Variants of a minibinder against a DUF1697 domain-containing protein

Target, an archaeal DUF1697 domain-containing protein: MDRGVAFIRGIGMFGRNNYRKEEILECLDQIKSFRIVGMYGNDNVIFEKEGMHYASAGKAIEDALERKFGKKFYVTTRSISTIKAIAEKFGNQML

Starting binder: SEEAVRRLQEEAAALFRRELGNDYVDVGVLLGPEDLPVPVVLVDVRDADPAISDATIRRIALRVLRLVKAAEPDGDSYVASVDYGGREVEAAIS

All structures and binding effects described here were computed rather than measured.

1. The first mutant combined E2T, P37W and L42S. Binder E2 had grazed target G41, P37 had rested on target I80 and K84, and L42 on target R78. Predicted engagement of the target persisted essentially unchanged, and the start remained the running best. In a shifted pose, W37 found no lasting partner, while S42 met target F7 and hydrogen-bonded to target R78. Gains and losses may have cancelled.

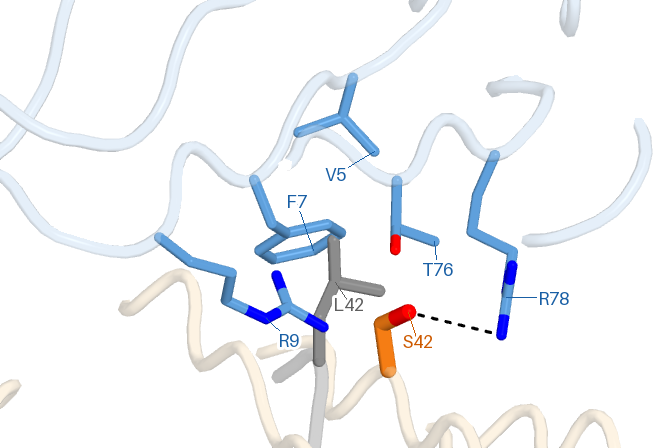
L42S beside target F7 and R78, with the old side chain gray, the new one orange and target residues blue. These views use one predicted model apiece and draw its polar contacts as dashes; the text counts only contacts that most of the models share.

2. D35E, P37N and L42M came together. Binder loop residue D35 had hydrogen-bonded to target Y40 and touched target I46. The swaps presumably left binding on par with the running best and were set aside. E35 formed a salt bridge with target K84 and M42 lay against target V5 and R78, perhaps offsetting the contacts N37 gave up.

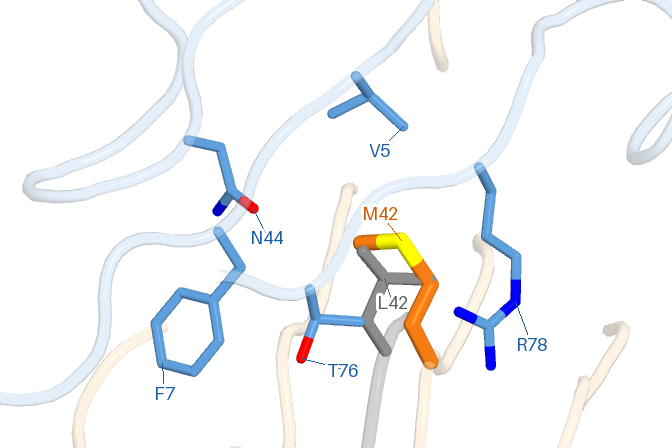
L42M beside target V5, F7 and R78.

3. V27S altered a first-strand binder residue that only brushed target F7. The modelled interaction matched that of the running best, and the swap was not kept. Serine brushed the same ring, suggesting that this side chain contributed little.

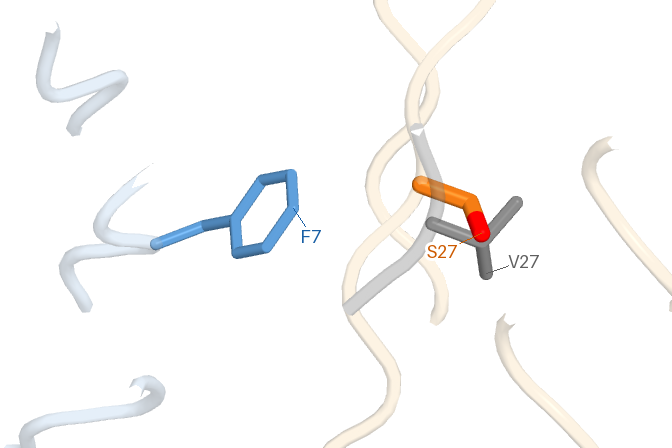
V27S beside target F7.

4. This mutant carried Q9N, R58I and E88N. Binder Q9 had skimmed target D43 and N44, R58 had lacked a steady partner, and E88 had formed a salt bridge with target R78. Next to the running best, it was predicted to bind about equally well and was dropped. N88 scarcely reached target R78, so the bridge seemed dispensable.

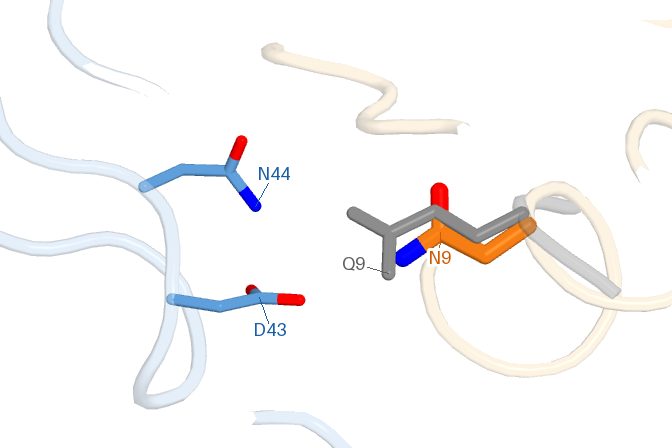
Q9N beside target D43 and N44.

5. L42H replaced the binder's second-strand leucine that leaned on target R78. Predicted engagement intensified, making this the running best. The pose shifted: H42 settled on target F7 and T76, binder Y24 reached target F14, and binder D26 left target R9 for target M13 and the G10 backbone. A compact, polar ring may suit a site that offers both an aromatic face and a hydroxyl group.

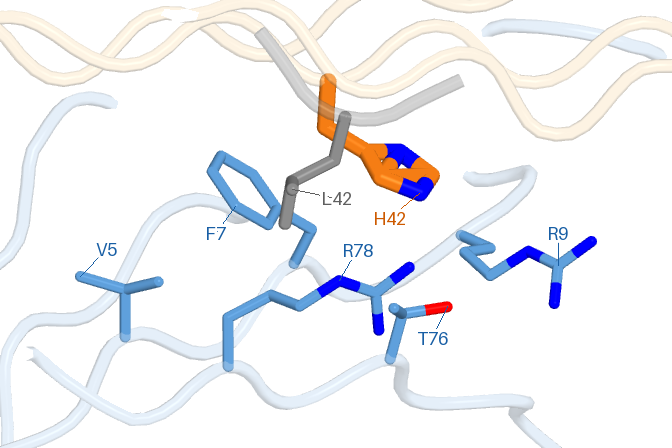
L42H beside target F7, T76 and R78.

6. V29L, H42V and L62I were combined. The backbone of binder V29 had hydrogen-bonded to target N44, H42 had sat on target F7 and T76, and L62 on target L95. The swaps presumably made binding inferior to that of the running best. V42 touched target F7 and R78, and the pose moved, undoing the recent gains of binder Y24 and D26. Losing histidine was a plausible cause, though not isolated.

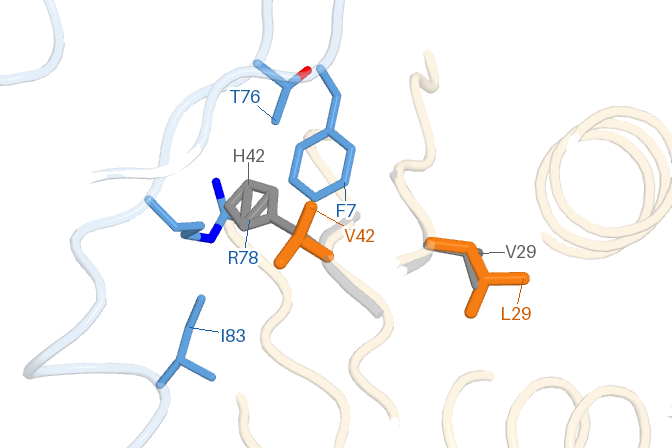
H42V and V29L near target F7, T76 and R78, with the old binder laid onto the new pose.

7. D26V removed the binder's first-strand aspartate, which touched target M13 and hydrogen-bonded to the target G10 backbone. The computed interaction was weaker than that of the running best. V26 rested on target R9 instead. Its side chain cannot accept a hydrogen bond, which probably explained the decline.

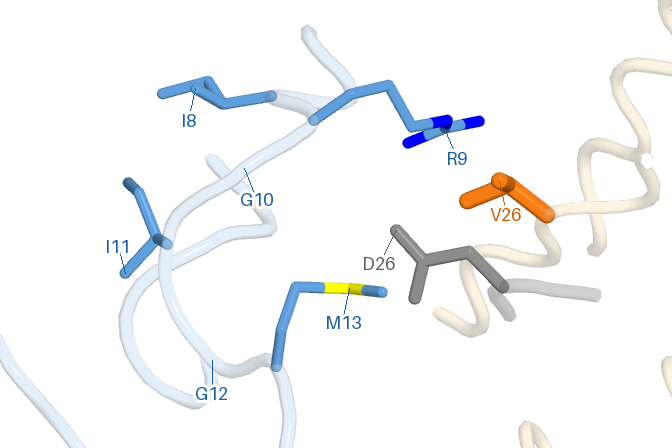
D26V beside target R9, G10 and M13.

8. This mutant carried R46E, V79R and A92E. Binder R46 had touched target M13, V79 had nestled among target I83, I86 and A87, and A92 had met target F90. Next to the running best, it was predicted to bind far worse. No reliable pose emerged, so new contacts could not be assigned. Charges facing the target's hydrophobic helix were a likely cost, although no swap was tested alone.

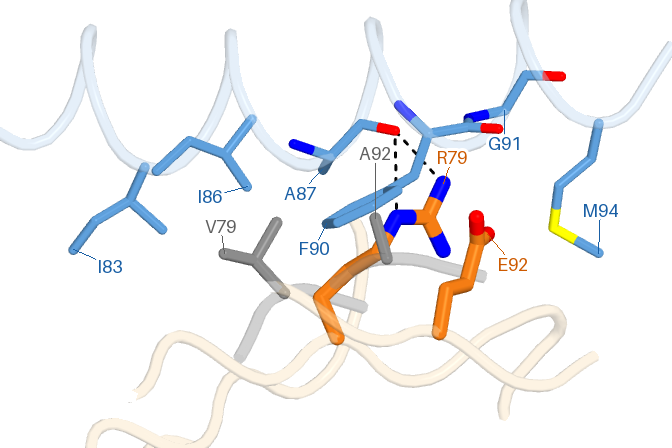
V79R and A92E beside target I83, I86, A87 and F90.

9. V5R changed a residue in the binder's first helix that had no stable target contact. Predicted engagement intensified greatly, and the mutant became the running best. R5 lay against target Y40, and binder D35 regained its hydrogen bond to that tyrosine. Arginine's length and flat, charged tip probably let it reach and cover a ring that valine could not.

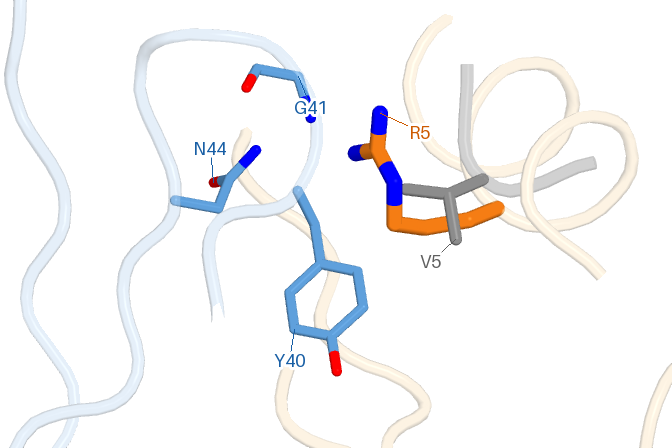
V5R beside target Y40, G41 and N44.

10. E90D shortened a fourth-strand binder residue lying on target I86 and F90. Binding was presumably on par with the running best, which stayed in place. D90 kept both contacts, so the extra length appeared unnecessary.

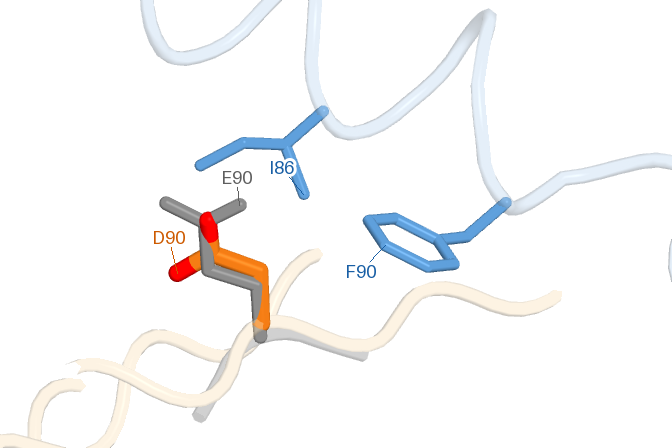
E90D beside target I86 and F90.

11. Q9E, H42L and E90D came together. Binder Q9 had hydrogen-bonded to target N44, while H42 had touched target F7 and T76, and E90 target I86 and F90. The modelled interaction was weaker than that of the running best. E9 kept its bond but sat near the like-charged target D43. L42 lost target T76, D90 lost target F90, and binder D26 released target G10. Repulsion and the missing histidine may both have contributed.

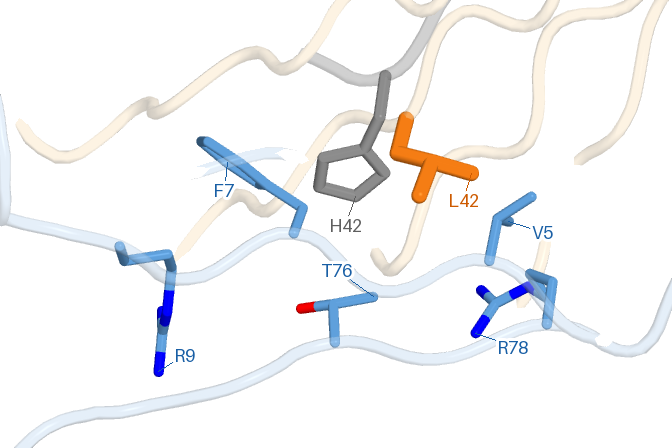
H42L beside target F7 and T76.

12. This mutant combined R5L, Y24S and L30Y. Binder R5 had covered target Y40, Y24 had met target F14, and L30 had sat among target V5, F7, Y40, N44 and I46. Next to the running best, it was predicted to bind far worse. The pose shifted, L5 and S24 made no lasting contact, and Y30 lost target V5 and I46. Disturbing several anchors at once probably accounted for the large drop.

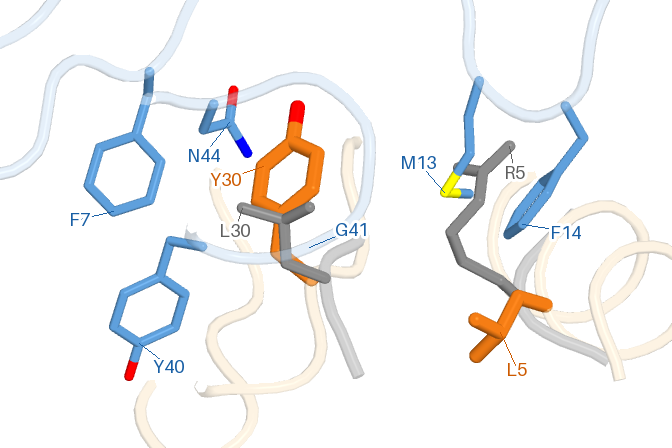
L30Y and R5L near target F7, Y40 and N44, with the old binder laid onto the new pose.

13. Y24E replaced the binder loop tyrosine that rested on target F14. Predicted engagement waned. E24 found no steady partner, and binder D26 lost its bond to target G10. Contact between the aromatic rings may have helped hold that neighboring bond in place.

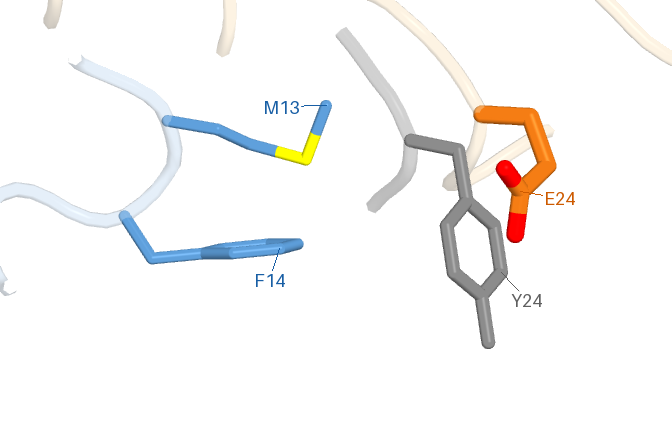
Y24E beside target M13 and F14.

14. L36F enlarged a binder loop residue tucked against target V5 and I46. It presumably made the binder inferior to the running best. F36 lay instead on target I80, I83 and K84, and binder D35 lost target R3, V37 and Y40. The bulkier ring seemed to draw the loop away from the target's strands.

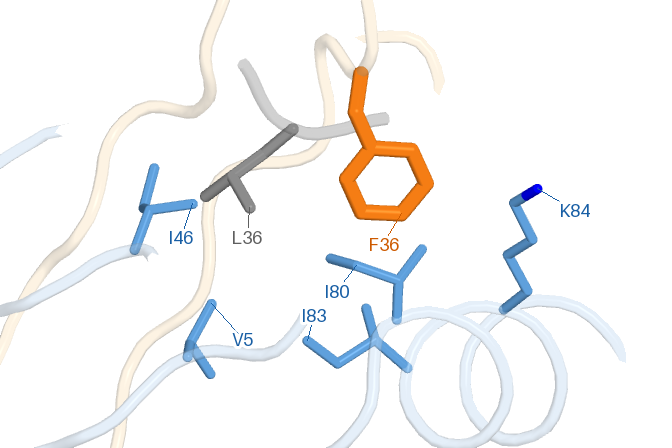
L36F among target V5, I46, I80, I83 and K84.

15. H42W enlarged the binder ring that sat on target F7 and T76. The computed interaction was weaker than that of the running best. W42 kept both partners and added target V5, A6 and R78, but binder L30 lost target F7 and I46, and binder D35 lost its bond to target Y40. Tryptophan apparently gained contacts at its neighbors' expense.

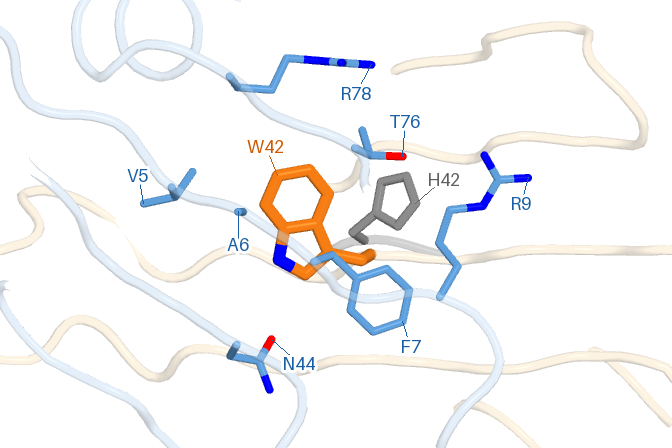
H42W beside target V5, A6, F7, T76 and R78.

16. L30I, E88R and E90D were combined. Binder L30 had occupied the patch around target F7 and Y40, E88 had paired with target R78, and E90 had touched target I86 and F90. Next to the running best, this mutant was predicted to bind better, and all three swaps were kept. I30 retained leucine's partners, R88 lay against target R78 despite their like charges, and D90 touched only target I86. These contacts did not explain the gain.

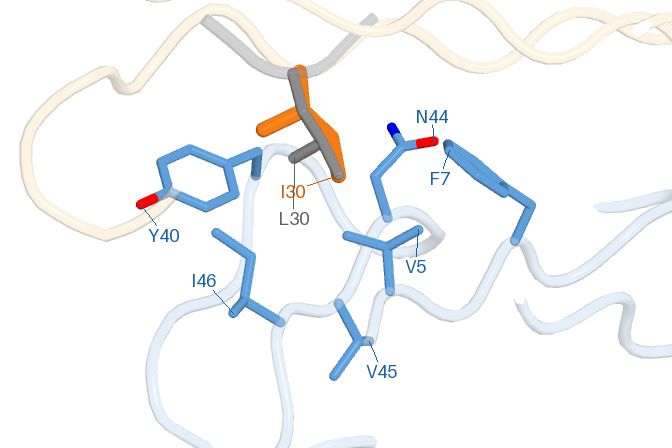
L30I among target V5, F7, Y40, N44 and I46.

17. D83N neutralized a third-strand binder aspartate that formed a salt bridge with target R78. Predicted engagement waned. N83 had no stable partner, and binder D26, I30 and H42 lost target G10, F7 and T76, respectively. The charge pair probably helped seat the binder's sheet.

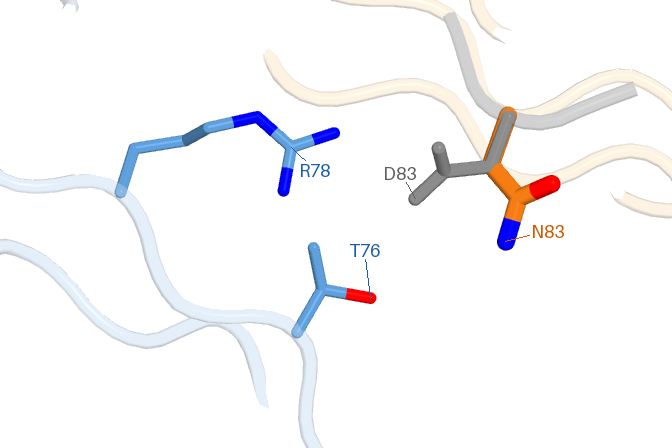
D83N beside target T76 and R78.

The best design overall was mutant 16, carrying V5R, L30I, L42H, E88R and E90D. It was predicted to bind far better than the start, with a confidently modelled interface.

Final binder: SEEARRRLQEEAAALFRRELGNDYVDVGVILGPEDLPVPVVHVDVRDADPAISDATIRRIALRVLRLVKAAEPDGDSYVASVDYGGRRVDAAIS

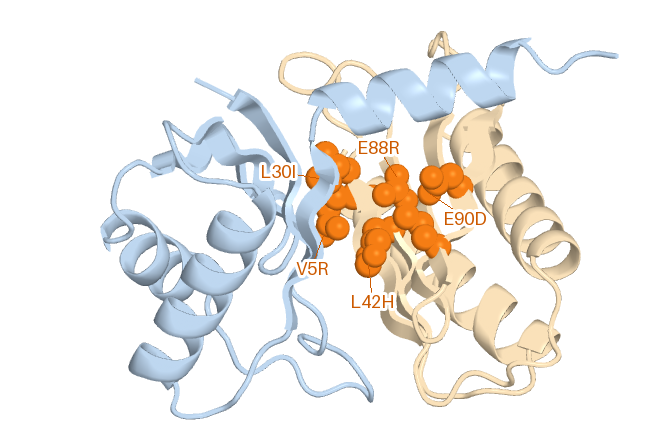
The final complex, with the target pale blue, the binder pale orange and side chains that differ from the start as orange spheres.

The predictions favored arginine at binder position 5, against target Y40, and histidine at position 42, against target F7 and T76. They also favored binder Y24 on target F14, a hydrogen-bond acceptor at binder position 26 for the target G10 backbone, and a negative charge at binder position 83 for target R78. Medium aliphatic side chains at binder positions 30 and 36 suited the patch around target V5 and I46. On less direct evidence, small nonpolar ones at binder positions 79 and 92 suited the target's helix. Binder positions 27, 88 and 90 tolerated the swaps tried.

The predictions disfavored extra bulk at binder positions 36 and 42, even where it brought new contacts. Combined swaps further suggested avoiding tyrosine at binder position 30, charged side chains at positions 79 and 92, and an acid at position 9, close to target D43.